# Fitting a helical minibinder to the toxin RelE

This site on RelE, an addiction module toxin from Alphaproteobacteria, posed a mixed chemical problem. Hydrophobic side chains on its strands and helices lay beside charged residues and loops with exposed backbone, so an 89-residue minibinder had to cover greasy surface without stranding polar groups. Nothing was assayed: all structures and effects on binding were predicted by a model.

Target sequence: MDKAPVHTVVATLAFQKRAKALGVSEAELNAIYDLYQSNPGFGKVEPRTGGLRKGRVAKAATGKSGGYRVFSFFADAANPVFLLWMIDKTDDDSLTGEQKNAFKAALAKLKKELRK

Starting binder, the first parent sequence: DDLIYAARLARFIQRFIEETRSGKFSIDKEYVEEFRKALEEFVKHNSDKGYVRAVLSQFISALESLAKKGKGNEEVDEFLRMLREFIKD

Predicted structure:
Amino acid sequence: MDKAPVHTVVATLAFQKRAKALGVSEAELNAIYDLYQSNPGFGKVEPRTGGLRKGRVAKAATGKSGGYRVFSFFADAANPVFLLWMIDKTDDDSLTGEQKNAFKAALAKLKKELRK
Amino acid sequence: DDLIYAARLARFIQRFIEETRSGKFSIDKEYVEEFRKALEEFVKHNSDKGYVRAVLSQFISALESLAKKGKGNEEVDEFLRMLREFIKD
Repeated sequence: MDKAPVHTVVATLAFQKRAKALGVSEAELNAIYDLYQSNPGFGKVEPRTGGLRKGRVAKAATGKSGGYRVFSFFADAANPVFLLWMIDKTDDDSLTGEQKNAFKAALAKLKKELRK
Repeated sequence: DDLIYAARLARFIQRFIEETRSGKFSIDKEYVEEFRKALEEFVKHNSDKGYVRAVLSQFISALESLAKKGKGNEEVDEFLRMLREFIKD
């Protein structure tokens, strides 16, 4: 029996605006959503962020170089995965210290809500 | 603040998916009504219609995937009906 995973993905407003600013195509965006629907824990936890994961996602093959980094948070199977931010590797490979601190604070607030 | 409303709503969907997948389904009319209230609050507190549509479309996608596996689940159909009503515009 096929047990294709399905999981709830929340692409935050910041993520959606960032993807648009980076010129991420609809096909690329759908592929990212499919990836996190099937693998909500994708990526590695970034130190000192309170649990933010950085996932490396390839760009479409033609006309673009490098890849994207998708930043997500996934607490457990009972909770959705949140897509919080995105960067283009050609610009940066990771978040600044200031951004990490901001995400740590945002995740602390989110975690409180999810524990209710 | 807008993230918190999305989080509350998404938890209803994810909890439902997990309970359906595990076979430990215990959803009743009260749960469906609480979901409706959370959906109304999410839409009320988020003025960006494109954002709202995009978030709800992902919930619909997850539930449609589940429906393909679960066949004829009345509660899945009811959640889909409610979500689609808000996207119809």

## Helix 1 and the target's loops

Round 1 made the binder replacements Q14N/A54G. Gln14 had hydrogen-bonded to target His7, Thr8 and the Ala77 backbone and packed against His7, Thr8, Ala78 and Asn79, while Ala54, in helix 3, grazed target Gln16. Swapping in the pair left a much weaker predicted binder. Asn14 kept only the bonds to the target backbone, perhaps because it was a methylene too short, though Gly54 may have contributed.

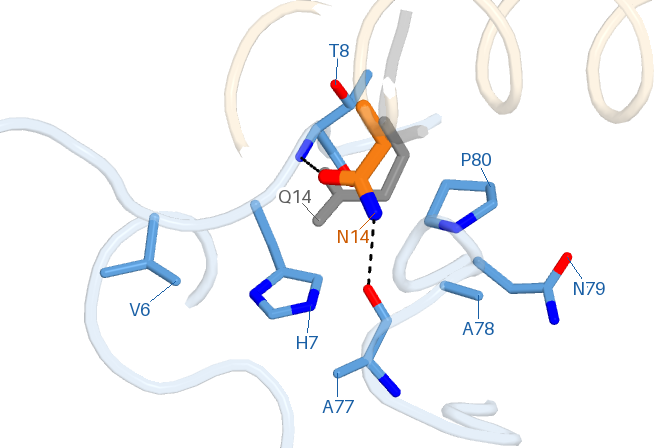
Q14N beside target His7, Thr8 and Ala77 to Pro80, with the old side chain gray, the new one orange and target residues blue. In every panel, a dashed line is a polar contact in that particular model; the description keeps to bonds found in a majority of the models.

Round 2 tried A10P/Q14S, again replacing Gln14 along with Ala10, which rested on target Pro80. In the modelled complex, this reduced affinity. The pose shifted, Pro10 met target Val10 and Pro80, and Ser14 touched only Asn79. Either a proline inside the helix or the lost hydrogen bonds could have been responsible.

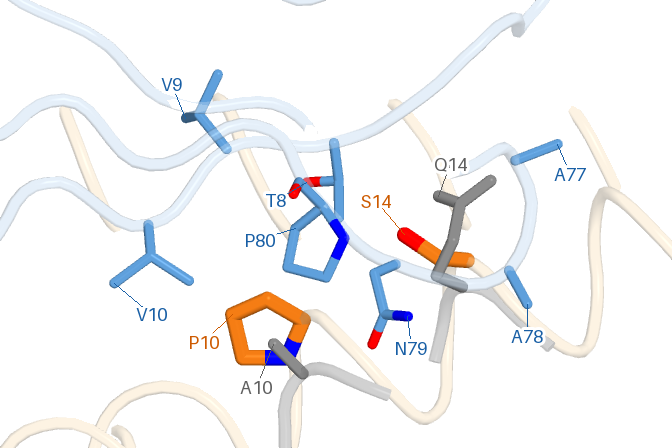
A10P/Q14S with target Thr8, Val10, Asn79 and Pro80.

Round 3, Q14F/Y51K, replaced the same glutamine and Tyr51, which lay against target Thr12 and Leu13. On this prediction, binding became far weaker. No reliable pose emerged, so contacts could not apportion the damage.

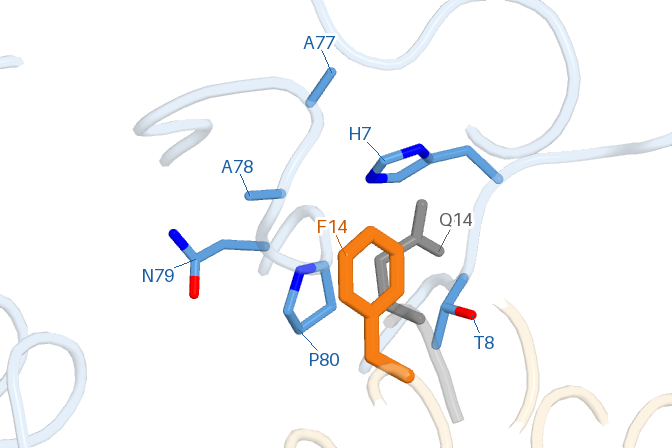
Q14F with target His7, Thr8 and Ala77 to Pro80.

## The target's strands

Round 4 introduced F59R in helix 3, where Phe59 had covered target Thr8 and Val10. In summary, the prediction was neutral, and the parent sequence stayed. Arg59 merely brushed target Lys3, but binder Val55 took up Val10 and Ile17 reached target Pro5, which may have compensated.

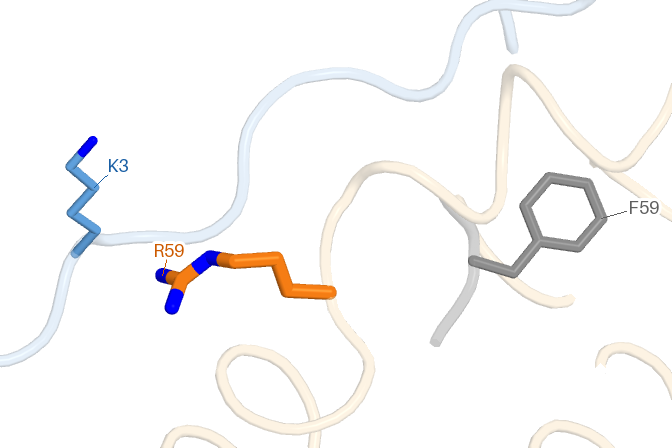
F59R near target Lys3, with the old binder laid onto the new pose.

Round 5, L3M/F59Y, replaced that phenylalanine and Leu3, which sat against target Phe82 and Leu110. As I read the prediction, it was a loss for binding. The binder shifted, Met3 lay on target Thr12 and Ala106, and Tyr59 found no lasting partner. Disturbed hydrophobic packing at either position was a plausible cause.

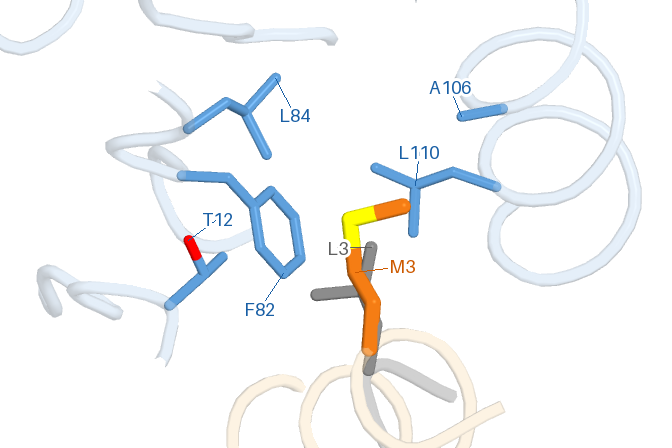
L3M with target Thr12, Phe82, Ala106 and Leu110.

## The polar residues of helix 1

Round 6 made R11H. Arg11 had packed on target Leu114 and hydrogen-bonded to Asn79 and the Lys116 backbone. With histidine in place, the design was expected to bind much worse. His11 kept only the Asn79 bond, suggesting that contact with the end of the target's last helix mattered.

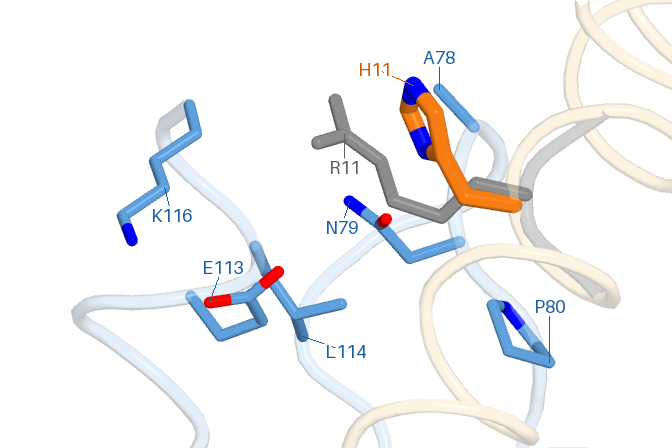
R11H with target Asn79, Leu114 and Lys116.

Round 7 tested R8Y, where Arg8 had lain along target Glu113 and formed a salt bridge with it. Swapping in tyrosine gave a far weaker predicted binder. The complex could not be placed with confidence, so blaming the lost charge pair was only an inference.

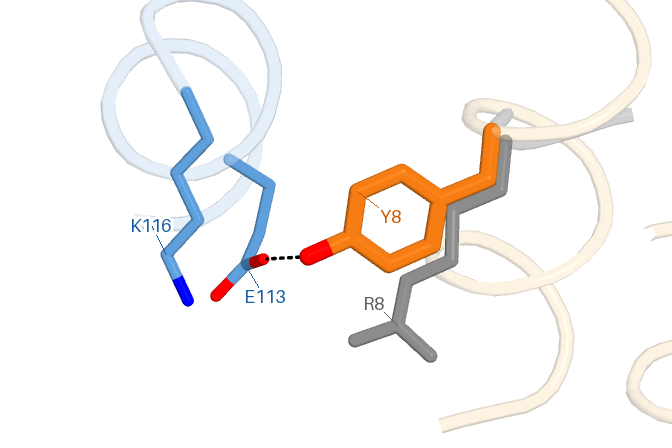
R8Y with target Glu113 and Lys116.

Round 8, Q14H/K69V, replaced Gln14 between the target loops and Lys69, which paired with target Asp2 and touched Ala4. For the modelled complex, the change lowered affinity. His14 retained much of the packing but no hydrogen bond to target His7, and Val69 made no stable contact. Either loss could have counted.

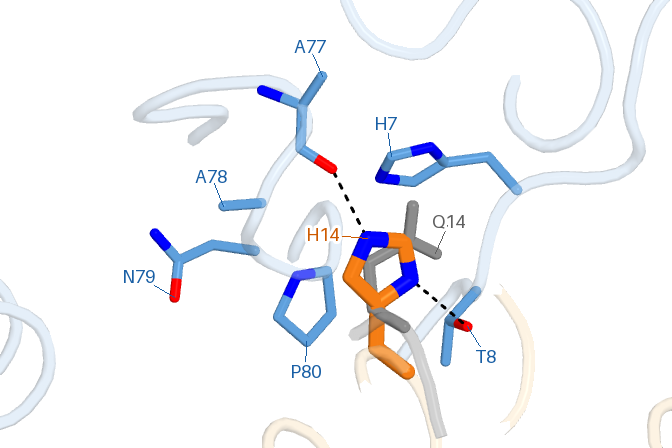
Q14H with target His7, Thr8 and Ala77 to Pro80.

Round 9 returned to the salt bridge with target Glu113 through R8H. The prediction was for weaker binding. His8 held no persistent contact. Like tyrosine, a mostly neutral histidine probably could not stand in for a long cation facing a carboxylate.

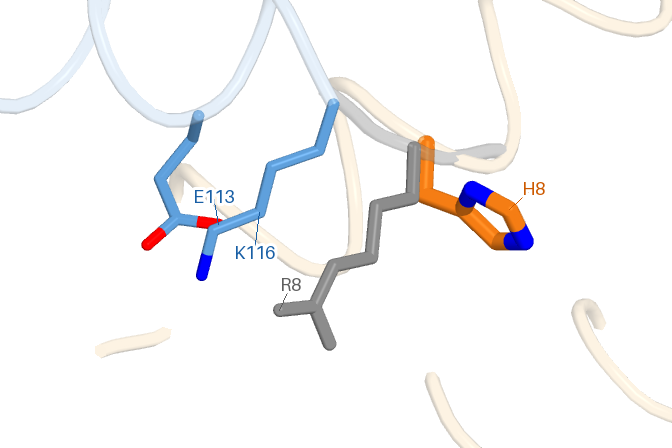
R8H with target Glu113 and Lys116.

## Helix 3 and the small residues of helix 1

Round 10 made S65Q, at a serine that touched target Val6. The computed verdict was an improvement, and this became the parent sequence. Gln65 touched the same valine. Its longer chain may have covered more of it, but the contacts did not explain the gain.

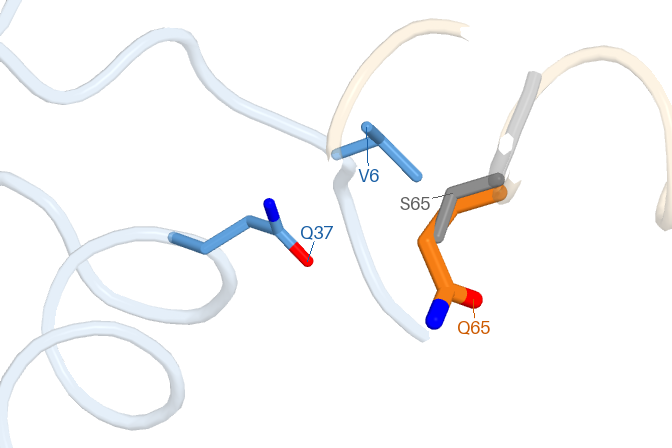
S65Q with target Val6 and Gln37.

Round 11 tried A7V, where Ala7 sat on target Phe82. To my eye, the prediction was a non-event for binding, and valine was not kept. Val7 additionally reached target Leu110 and Glu113, while binder Leu3 left Phe82 and Leu110 for Thr12, so packing seemed merely redistributed.

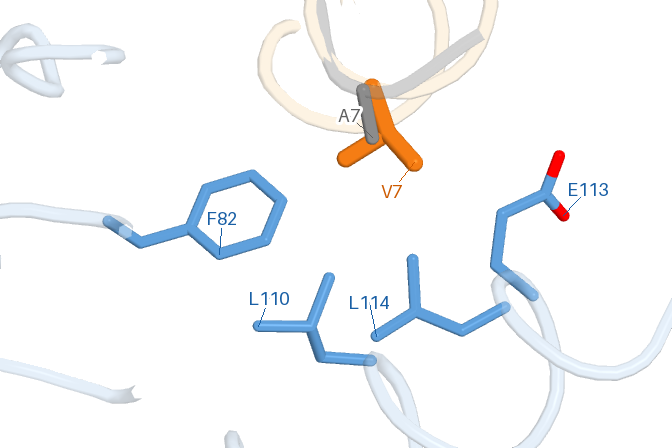
A7V with target Phe82, Leu110 and Glu113.

Round 12 combined A54G/S61R. Ala54 had skimmed target Gln16, and Ser61 hydrogen-bonded to target Gln37. With both in place, the design was predicted to bind better, and both were carried forward. Arg61 packed against target Asn30 and formed a salt bridge with Asp34. Gly54 still skimmed Gln16, which gained a hydrogen bond to the binder's Tyr51 backbone. The charge pair was an attractive explanation, but neither replacement was tested alone.

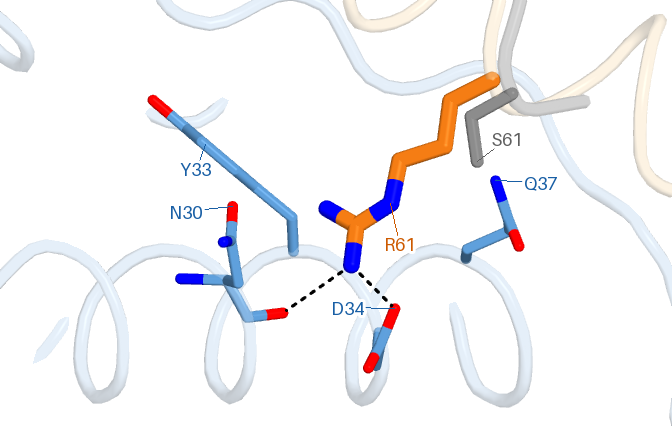
S61R with target Asn30, Asp34 and Gln37.

Round 13 made A6I/A62N. Ala6 had lightly touched target Val10, and Ala62 had done the same to Val6, His7 and Gln37. Swapping in both weakened predicted binding. Ile6 and Asn62 settled on target Val10 and Val6 respectively, but hydrogen bonds from binder Arg11 to Asn79 and from the Tyr51 backbone to Gln16 disappeared. Extra bulk may have held the surfaces apart.

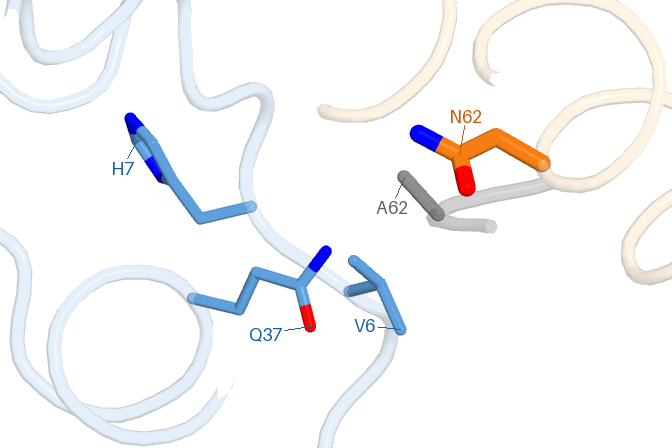
A62N with target Val6, His7 and Gln37.

Round 14 tried Y51S/G54Q, removing the ring from target Thr12 and Leu13 and enlarging the glycine near Gln16. In the computed complex, affinity fell sharply. Ser51 bonded to the target's Leu13 backbone and Gln54 to that of Val9 and Ala11, while binder Gln58 lost target Tyr33. The new hydrogen bonds apparently did not repay the lost packing.

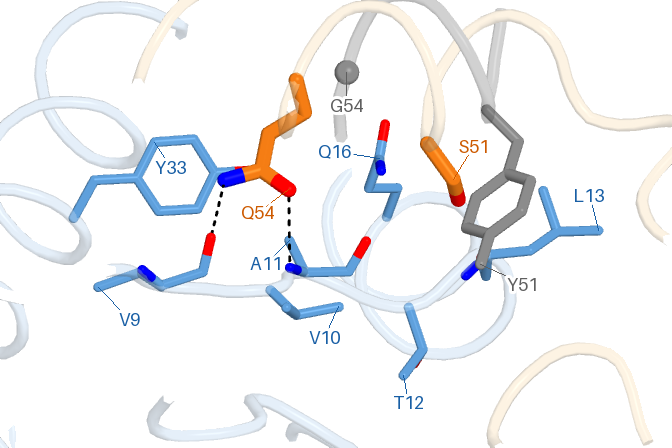
Y51S/G54Q with target Val9, Ala11, Thr12, Leu13 and Tyr33.

## Around the target's Pro80 and C-terminus

Round 15 made A10G/R11I. Ala10 had rested on target Pro80, while Arg11 packed on Leu114 and bonded to Asn79 and the backbone of Glu113, Leu114 and Lys116. On this prediction, binding grew stronger, and the pair joined the parent sequence. Ile11 nestled against target Pro80, Glu113 and Leu114, Gly10 made only glancing contacts, and binder Arg15 picked up the Lys116 backbone. Unlike histidine, isoleucine preserved contact with Leu114, so packing probably mattered more than charge here, although the glycine's share remained unknown.

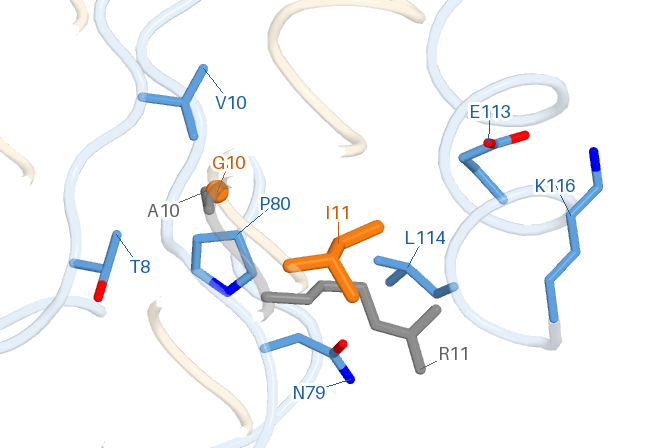
A10G/R11I with target Pro80, Glu113 and Leu114.

Round 16 tested R15H/Y51T. Arg15 had bonded to target Asn79 and the backbone of Leu114 and Lys116, and Tyr51 covered Thr12, Leu13 and Gln16. In sum, it was a large predicted setback. His15 only leaned on target Arg115, while Thr51 bonded to Gln16 and the Ala11 backbone but left Thr12 and Leu13. Losing the arginine's reach, the ring, or both may have been the cause.

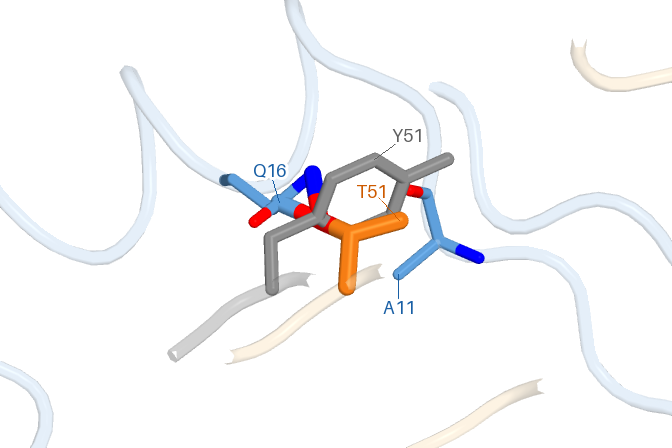
Y51T near target Ala11 and Gln16, with the old binder laid onto the new pose.

## The rim of the interface

Round 17 made K68R at a helix 3 lysine with no regular target partner. With arginine in place, the design was expected to bind about the same, and the parent sequence stood. Arg68 kept the charge and likewise engaged nothing steadily.

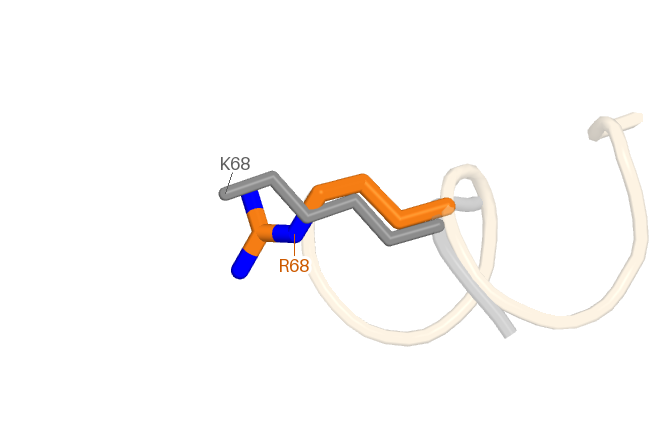
K68R, with no target residue close enough to draw.

Round 18 reversed two charges with K69E/E74K. Lys69 by then only grazed target Lys3, and Glu74, in helix 4, had no stable target contact. The swap left an equally good predicted binder and was not retained. Glu69 just brushed target Pro5 and Lys74 stayed free, so both charges probably faced mostly solvent.

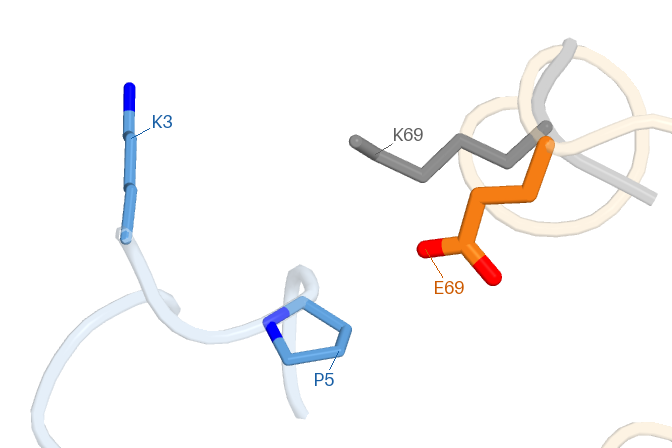
K69E with target Lys3 and Pro5.

Round 19, E18Q/K68R, replaced Glu18, which lay on target Ala77, and the unengaged Lys68. In the modelled complex, the change was neutral for affinity, and it was not adopted. Gln18 added a bond to the target's Ala77 backbone and contact with Ala78, while Arg68 remained unpartnered. A hydrogen bond at the rim may have offered little over one to water.

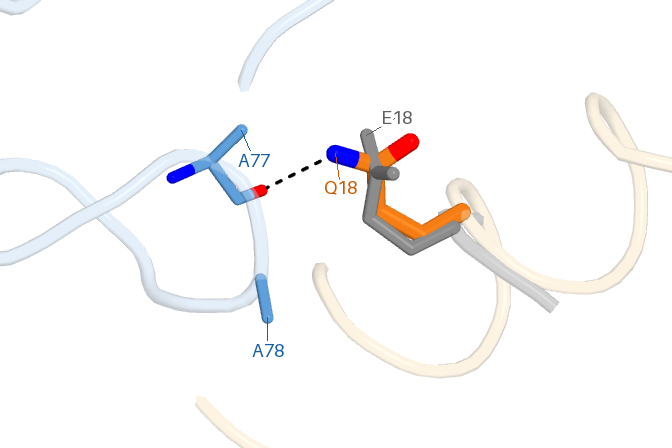
E18Q with target Ala77 and Ala78.

## The whole interface

The best design carried A10G/R11I/A54G/S61R/S65Q and was predicted to bind far better than the start, with a confidently modelled interface.

Final sequence: DDLIYAARLGIFIQRFIEETRSGKFSIDKEYVEEFRKALEEFVKHNSDKGYVRGVLSQFIRALEQLAKKGKGNEEVDEFLRMLREFIKD

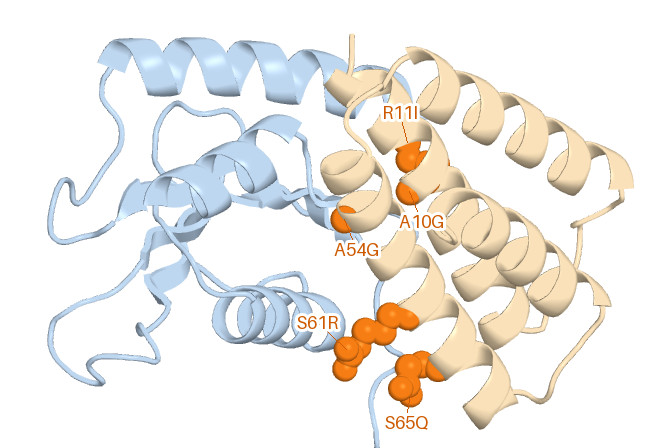
The final complex, with the target pale blue, the binder pale orange and side chains that differ from the start as orange spheres.

On binder helix 1, the predictions favored a long cation at position 8 for target Glu113, a side chain at 11 that packed on Leu114, and glutamine at 14 to link His7 and Thr8 with the Ala77 loop. They also leaned toward leucine at 3 for target Leu110 and arginine at 15 for the C-terminal backbone. On helix 3, they favored tyrosine at 51 over target Thr12 and Leu13, arginine at 61 opposite Asp34, and glutamine at 65 against Val6. Of these positions, only 8, 11 and 65 were ever changed alone, so the other preferences were less certain.

Binder positions 7, 59 and the rim tolerated the neutral replacements described. The predictions argued against enlarging 6 and 62 together, against histidine at 8 or 11, and against every variant that gave up Gln14 or Tyr51, even when it made new hydrogen bonds.